The starting design is a helical minibinder of 87 residues, modelled against a VOC domain-containing protein from Ignavibacteriota.

Target: MSVNIKRTGHTAIEVDDIKQSADFYINNFGFEEGYIAEDWGIVRKNGDDIAFIKKGVSHHPPHFGLRVNSNKEVEDAFNNLKDKVRILKELKMHRDNSYSFYFADPDGNVVELIYDPNNP

Starting design: SELREAAREAVNKLSDEEVEFLFSGALYDLKKGGSITDEEYQKLLKIIEDALDEDYDSIAEKVRPYVTEEQFASIEARIVEPYAALH

Structure prediction before any mutation:
Amino acid sequence: MSVNIKRTGHTAIEVDDIKQSADFYINNFGFEEGYIAEDWGIVRKNGDDIAFIKKGVSHHPPHFGLRVNSNKEVEDAFNNLKDKVRILKELKMHRDNSYSFYFADPDGNVVELIYDPNNP
Amino acid sequence: SELREAAREAVNKLSDEEVEFLFSGALYDLKKGGSITDEEYQKLLKIIEDALDEDYDSIAEKVRPYVTEEQFASIEARIVEPYAALH
């Protein structure tokens, strides 16, 4: 049984220079500045975002999101995957009322499967 | 204080990832400016990483013992500014 993904919506990548990377996406693909600092940043377009993490500064791993439409879909995906992939963080209801877990895909990429009622 | 209240409001509306970015960024600024050492920076990062699921007041109480009041106000300001820009 599979869960239908609504959209990816969020990507976090490691870069050497936050402003340079943010400007690349703004100038070439029409992203809008969310926030740019020396150690991290975000650009946004149509409710989707790319977060930038400065290499060698943050311990936060690069990752991308898979968005679904309900807490139940998150639970269903977790129960289907828990014996098939390495779970990195267990199911959790977050302070902003989003509900998610993190897992490693077969290549070791970090993926968050999430329902976020404030950004469905 | 107004700053403390604004920081609390911001943190309670942010994702765990955004909270981690904002705290780590504030700590990075303190380290880069010489206000805390590399050792202190790494210790505080670990405290934040272990407390991401907690509310603002709980996180703040774990950080306060390791910084001065002025440094803590700097952390709070560094949280509020990006929140205002993003929301």

The binder's second helix lies across the site, with D16 pairing with target K92 and R95, E17 hydrogen-bonding to target histidines, and F21 resting on target W40, I53 and H60. The third helix follows the target loop around H59, the binder loop after it meets target K92 and R95, and the fifth helix covers target Y35 and W40. All structures and binding effects here, however plausible, are computed predictions and have not been measured.

What happens with S24R, K32Y and R78Q together? Binder S24 grazes target D39, while K32 and R78 form salt bridges with target E38 and D39, respectively.

Prediction: The modelled interaction gets weaker, and the variant has no reliable pose. Removing the positive partners of this acidic loop may be costly, though the three changes cannot be separated.

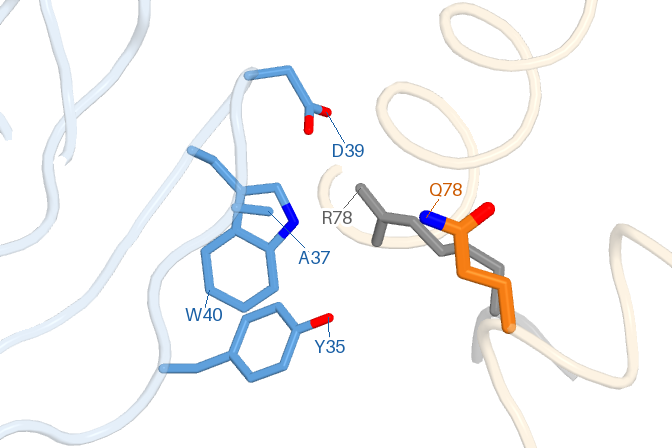
R78Q, overlaid on the earlier pose near target Y35, A37, D39 and W40, with the old side chain gray, the new one orange and target residues blue. Dashes in these pictures mark polar contacts in a single prediction; the discussion ignores those that don't recur across predictions.

How do E17A and F21A affect the complex? Binder E17 hydrogen-bonds to target H10, H60 and H63, and F21 sits against target W40, I53 and H60.

Prediction: The pair is predicted to be deleterious, leaving the binder's placement uncertain. Alanine offers neither a carboxylate for the histidines nor a ring for the hydrophobic surface, and either loss could be responsible.

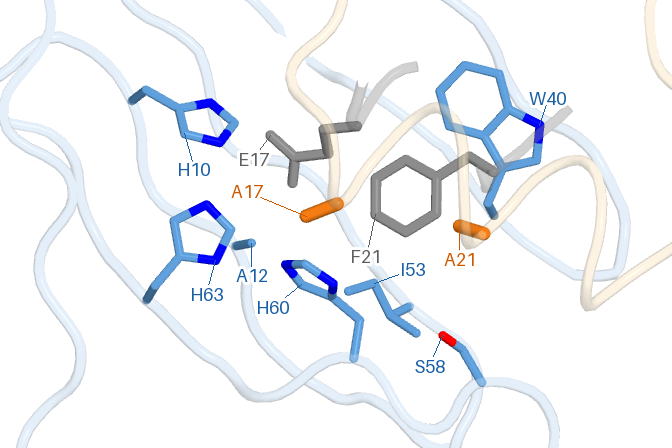
E17A and F21A among target H10, W40, I53, H60 and H63.

What about E49R with L52Y? Binder E49 lies against target H59 and hydrogen-bonds to it, while L52 bonds to target R95 through its backbone.

Prediction: Predicted affinity decreases, and no dependable pose emerges. Arginine may be unwelcome near the target's lysines and histidines, or tyrosine may disturb the binder's loop.

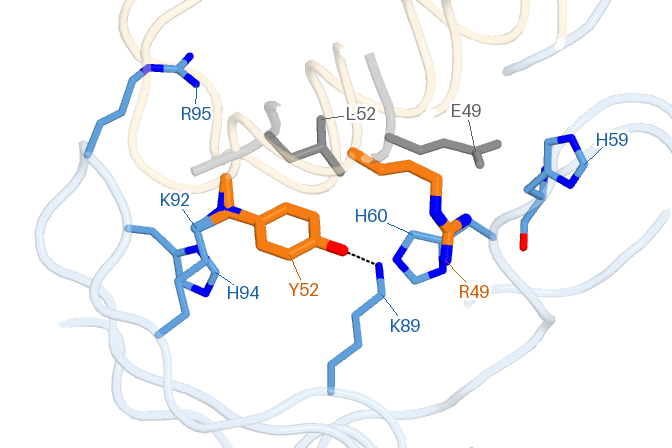
E49R and L52Y near target H59, H60, K89, K92 and R95.

Does K13R make a difference? Binder K13, in the first helix, only brushes target D96.

Prediction: The change is predicted to be neutral, although the variant's pose is uncertain. Keeping the same charge at the rim probably alters little. The starting design remains the current lead.

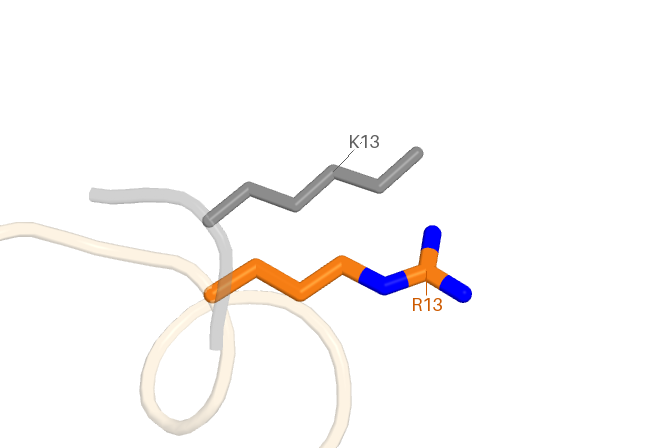
K13R, with no target residue close enough to be drawn.

What follows from P82A and L86P? Binder P82 rests on target Y35. L86 lies over target G34, Y35 and W40, and its backbone bonds to target R44.

Prediction: Together they are predicted to diminish binding, with no trustworthy pose. Proline lacks leucine's reach and could distort the end of the helix, but this variant does not isolate its effect.

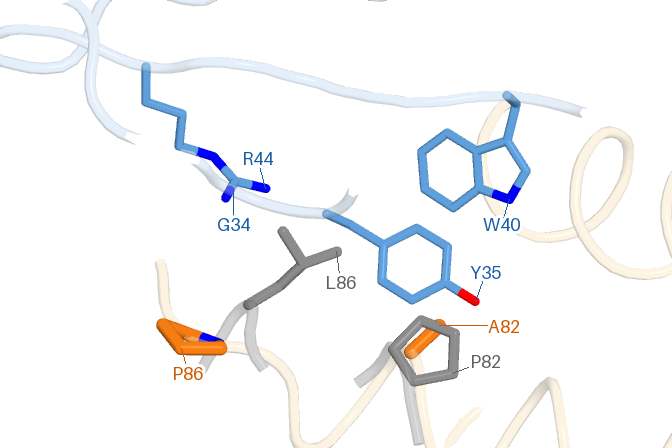
P82A and L86P beside target G34, Y35, W40 and R44.

How does P82D fare? It puts an acid in place of the binder proline that leans on target Y35.

Prediction: Predicted affinity stays about the same. D82 keeps the contact with Y35 and adds a hydrogen bond to it, perhaps gaining only enough to pay for taking a charge out of water. The change is not kept.

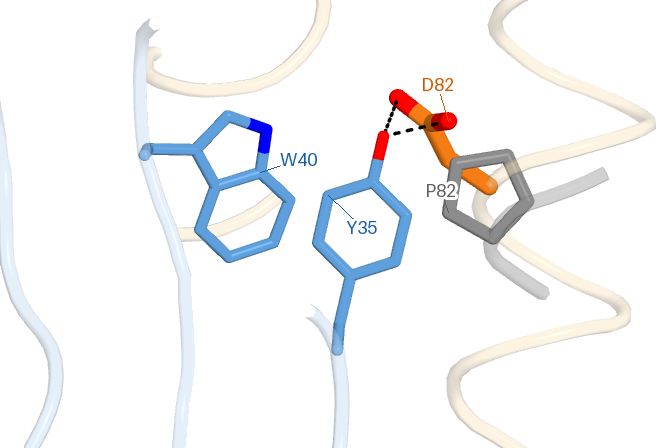
P82D next to target Y35 and W40.

What does L22S do? Binder L22, in the second helix, presses against target W40.

Prediction: The modelled interaction gets much stronger. S22 itself hardly reaches W40, but binder E18 now rests on that ring, F21 reaches target S58, and E81 hydrogen-bonds to target Y35. Some contacts go, including the bond from binder E20 to target H60. A smaller side chain may let the neighboring residues settle better around the tryptophan. This variant becomes the current lead.

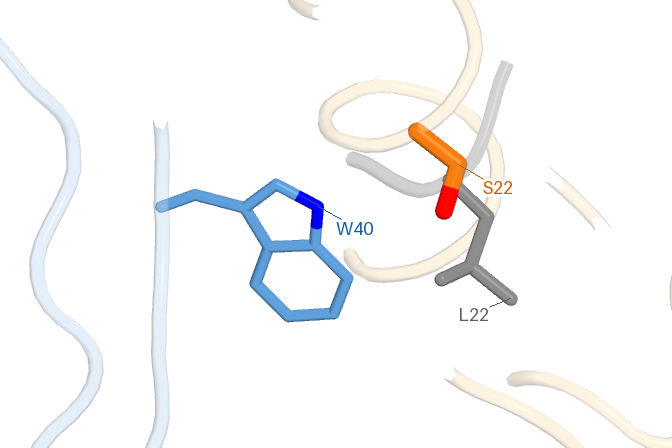
L22S beside target W40.

What is the effect of L45S? Binder L45, in the third helix, lies against target H59.

Prediction: This change is predicted to be deleterious. S45 scarcely contacts H59, and binder Q42 loses its hydrogen bond to the same histidine. Leucine probably gives this target loop a surface that serine is too short to supply.

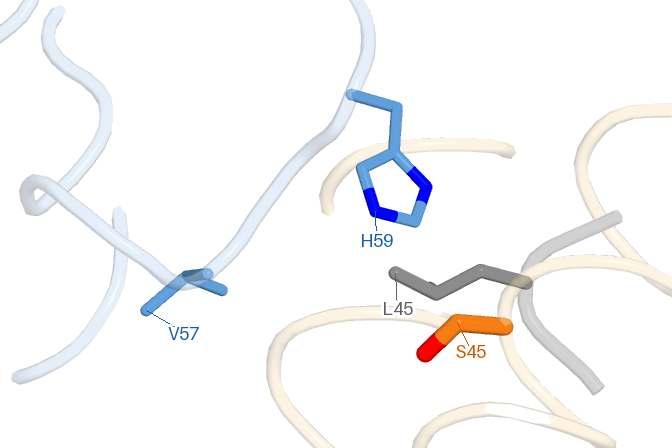
L45S near target V57 and H59.

Where does D53I lead? Binder D53 sits in the loop after the third helix, against target K92.

Prediction: Predicted affinity decreases sharply, and the binder cannot be placed with confidence. The likely cause is the loss of a negative charge near target K92 and R95, though aspartate may also help shape the binder's loop.

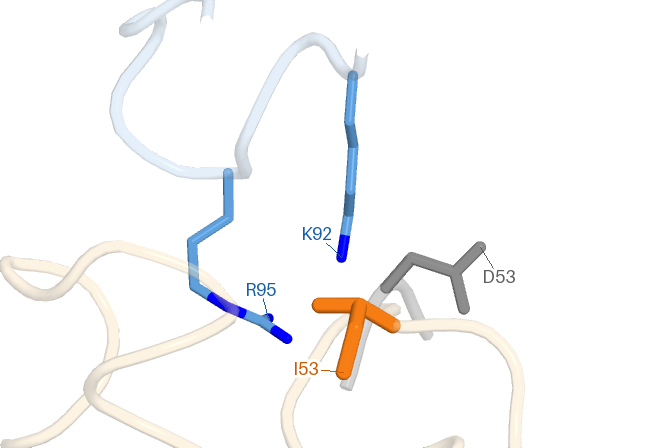
D53I, overlaid on the earlier pose near target K92 and R95.

And P82A by itself? In the current lead, binder P82 touches both Y35 and W40 of the target.

Prediction: The change is predicted to be neutral and is not kept. Alanine retains both contacts, so proline's ring seems dispensable. Elsewhere, binder S24 gains a hydrogen bond to the backbone of target V57, while E81 loses its bond to Y35.

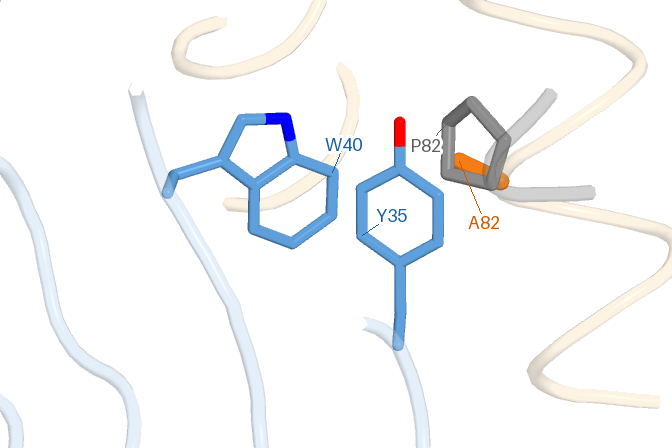
P82A against target Y35 and W40.

How do S22Y and E81F play out? Binder S22 is just within reach of target W40, and E81 rests on target Y35 and hydrogen-bonds to it.

Prediction: The modelled interaction gets weaker, and the binder shifts. Y22 now meets target L88 and the backbone of G108, F81 grazes target R86, and binder D16 loses its salt bridge to target R95. Crowding beside W40 would fit the earlier result with serine, but losing the bond to Y35 could matter too.

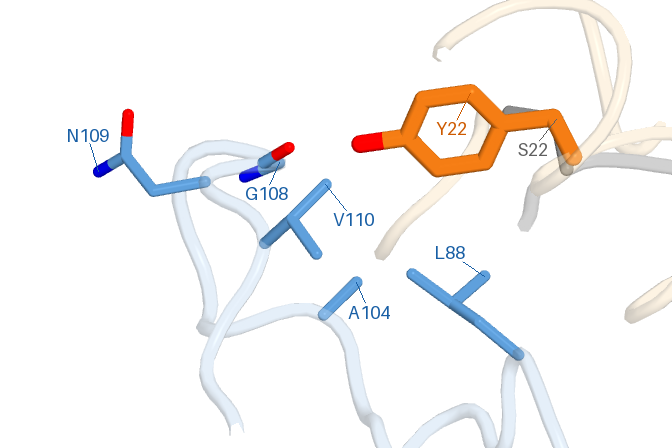
S22Y, with the old binder overlaid on the new pose, near target L88, G108 and V110.

What comes of combining L14M, E20D and E49Y? In the current lead, binder L14 brushes target R95, E20 lies on target H60, and E49 makes only glancing contact with target H59.

Prediction: The combination is predicted to boost binding. Y49 spreads across target H59, H60, P61 and K89. D20 adds a hydrogen bond to target S58, and the backbone of M14 bonds to R95. A broad aromatic ring plausibly suits this histidine and proline surface, but no single change can claim the gain. All three enter the current lead.

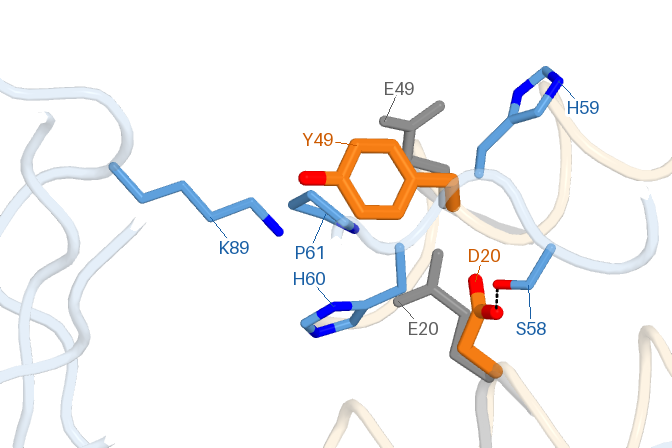
E20D and E49Y along target S58, H59, H60, P61 and K89.

How does D53A compare? It shortens the binder aspartate that lies against target K92.

Prediction: The change is predicted to diminish binding greatly, and the pose becomes unreliable. Since small alanine and bulky isoleucine both fare badly, the missing carboxylate is a likelier explanation than size.

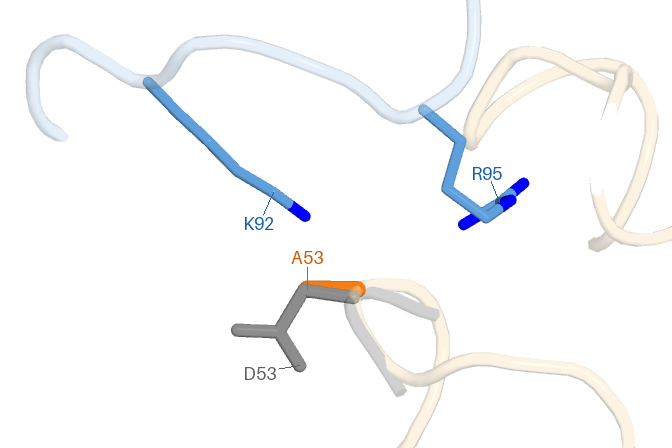
D53A, overlaid on the earlier pose near target K92 and R95.

What happens when D29Q accompanies P82A? Binder D29 sits close to the like charges of target E38 and D39, and P82 contacts target Y35 and W40.

Prediction: Predicted affinity increases. Q29 hydrogen-bonds to both acids, A82 keeps proline's contacts, and new bonds link the backbone of binder F21 to W40 and binder R78 to Y35. P82A alone was neutral in an earlier lead, which points to relief of charge repulsion at position 29, although D29Q is not tested alone. Both changes join the current lead.

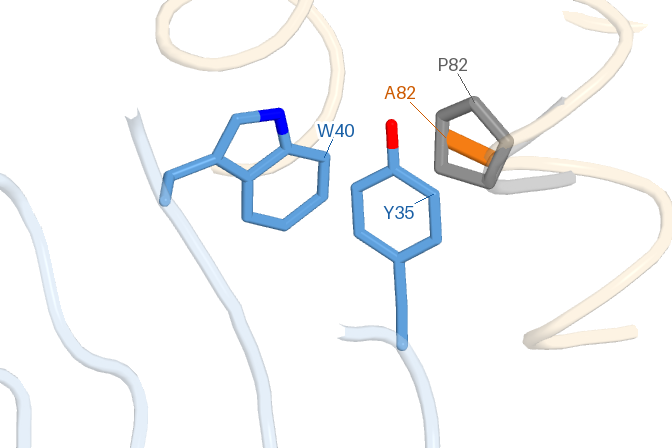
P82A beside target Y35 and W40.

What do K32R and L86F bring? Binder K32 forms a salt bridge with target E38. L86 nestles among target G34, Y35, W40, I42 and R44.

Prediction: The modelled interaction gets much weaker. R32 preserves the salt bridge, whereas F86 keeps only the contact with W40 and the backbone bond to R44. The rigid ring may fit this patch poorly, though a cost from arginine cannot be excluded.

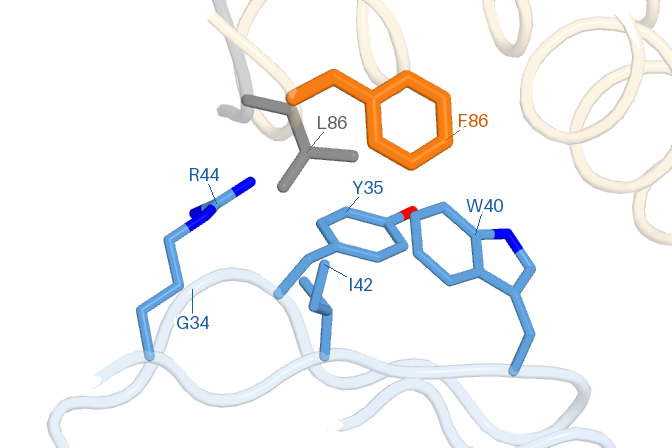
L86F among target G34, Y35, W40, I42 and R44.

How does the design respond to L45M, E54D and L86Q? Binder L45 rests on target V57 and H59, the backbone of E54 bonds to target R95, and L86 covers the patch around target Y35, W40 and I42.

Prediction: The set is predicted to be strongly deleterious. M45 keeps leucine's contacts and adds target S58, but D54 loses the bond to R95. Q86 hydrogen-bonds to target R44 while giving up G34 and W40. Poorer hydrophobic cover and a loosened loop could both contribute.

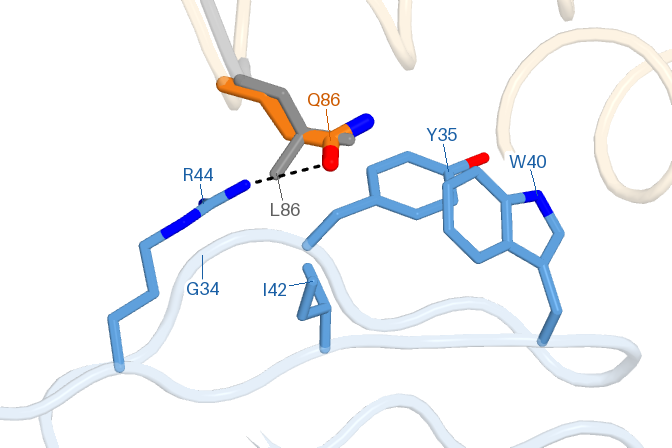
L86Q among target G34, Y35, W40, I42 and R44.

What results from L45Y with R78K? Binder L45 contacts target V57 and H59, while R78 hydrogen-bonds to target Y35 and pairs with target D39.

Prediction: Predicted affinity decreases steeply. Y45 hydrogen-bonds to target S58 and the backbone of H59 and H60, but binder Y49 loses its hold on H59, H60 and P61. K78 keeps the salt bridge without the bond to Y35. The two tyrosines may compete for one loop, and the lysine may add to the loss.

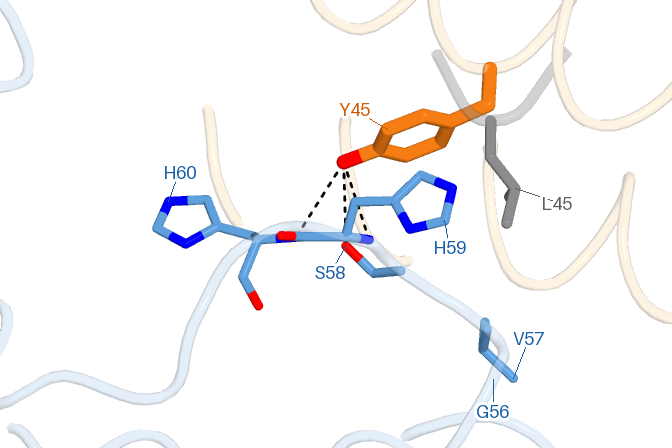
L45Y along target G56, V57, S58, H59 and H60.

The best design overall carries L14M, E20D, L22S, D29Q, E49Y and P82A. It has a confidently modelled interface and is predicted to bind far more strongly than the start.

Final design: SELREAAREAVNKMSDEEVDFSFSGALYQLKKGGSITDEEYQKLLKIIYDALDEDYDSIAEKVRPYVTEEQFASIEARIVEAYAALH

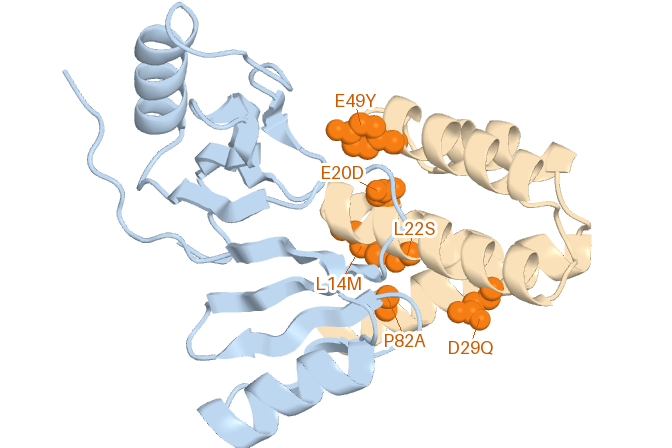
The final complex, with the target pale blue, the binder pale orange and side chains that differ from the start as orange spheres.

What, then, does this target want from a binder? The predictions favor acids facing its basic residues and histidines: binder D53 at target K92, D16 at K92 and R95, and E17 at H10 and H63. D53 has the clearest support, while D16 rests on modelled contacts alone. Opposite target E38 and D39, they favor binder K32 and R78, with neutral glutamine rather than an acid at position 29.

Around target Y35 and W40, the favored binder has F21 and L86 for hydrophobic cover, E81 for a hydrogen bond, and a small serine at 22, while position 82 accepts proline, alanine or aspartate. Along the target loop from V57 to P61, it has L45, Y49 and D20. The predictions argue against removing the acid at 53, adding bulk at 22, or replacing the leucines at 45 and 86, though much of this evidence comes from combined changes.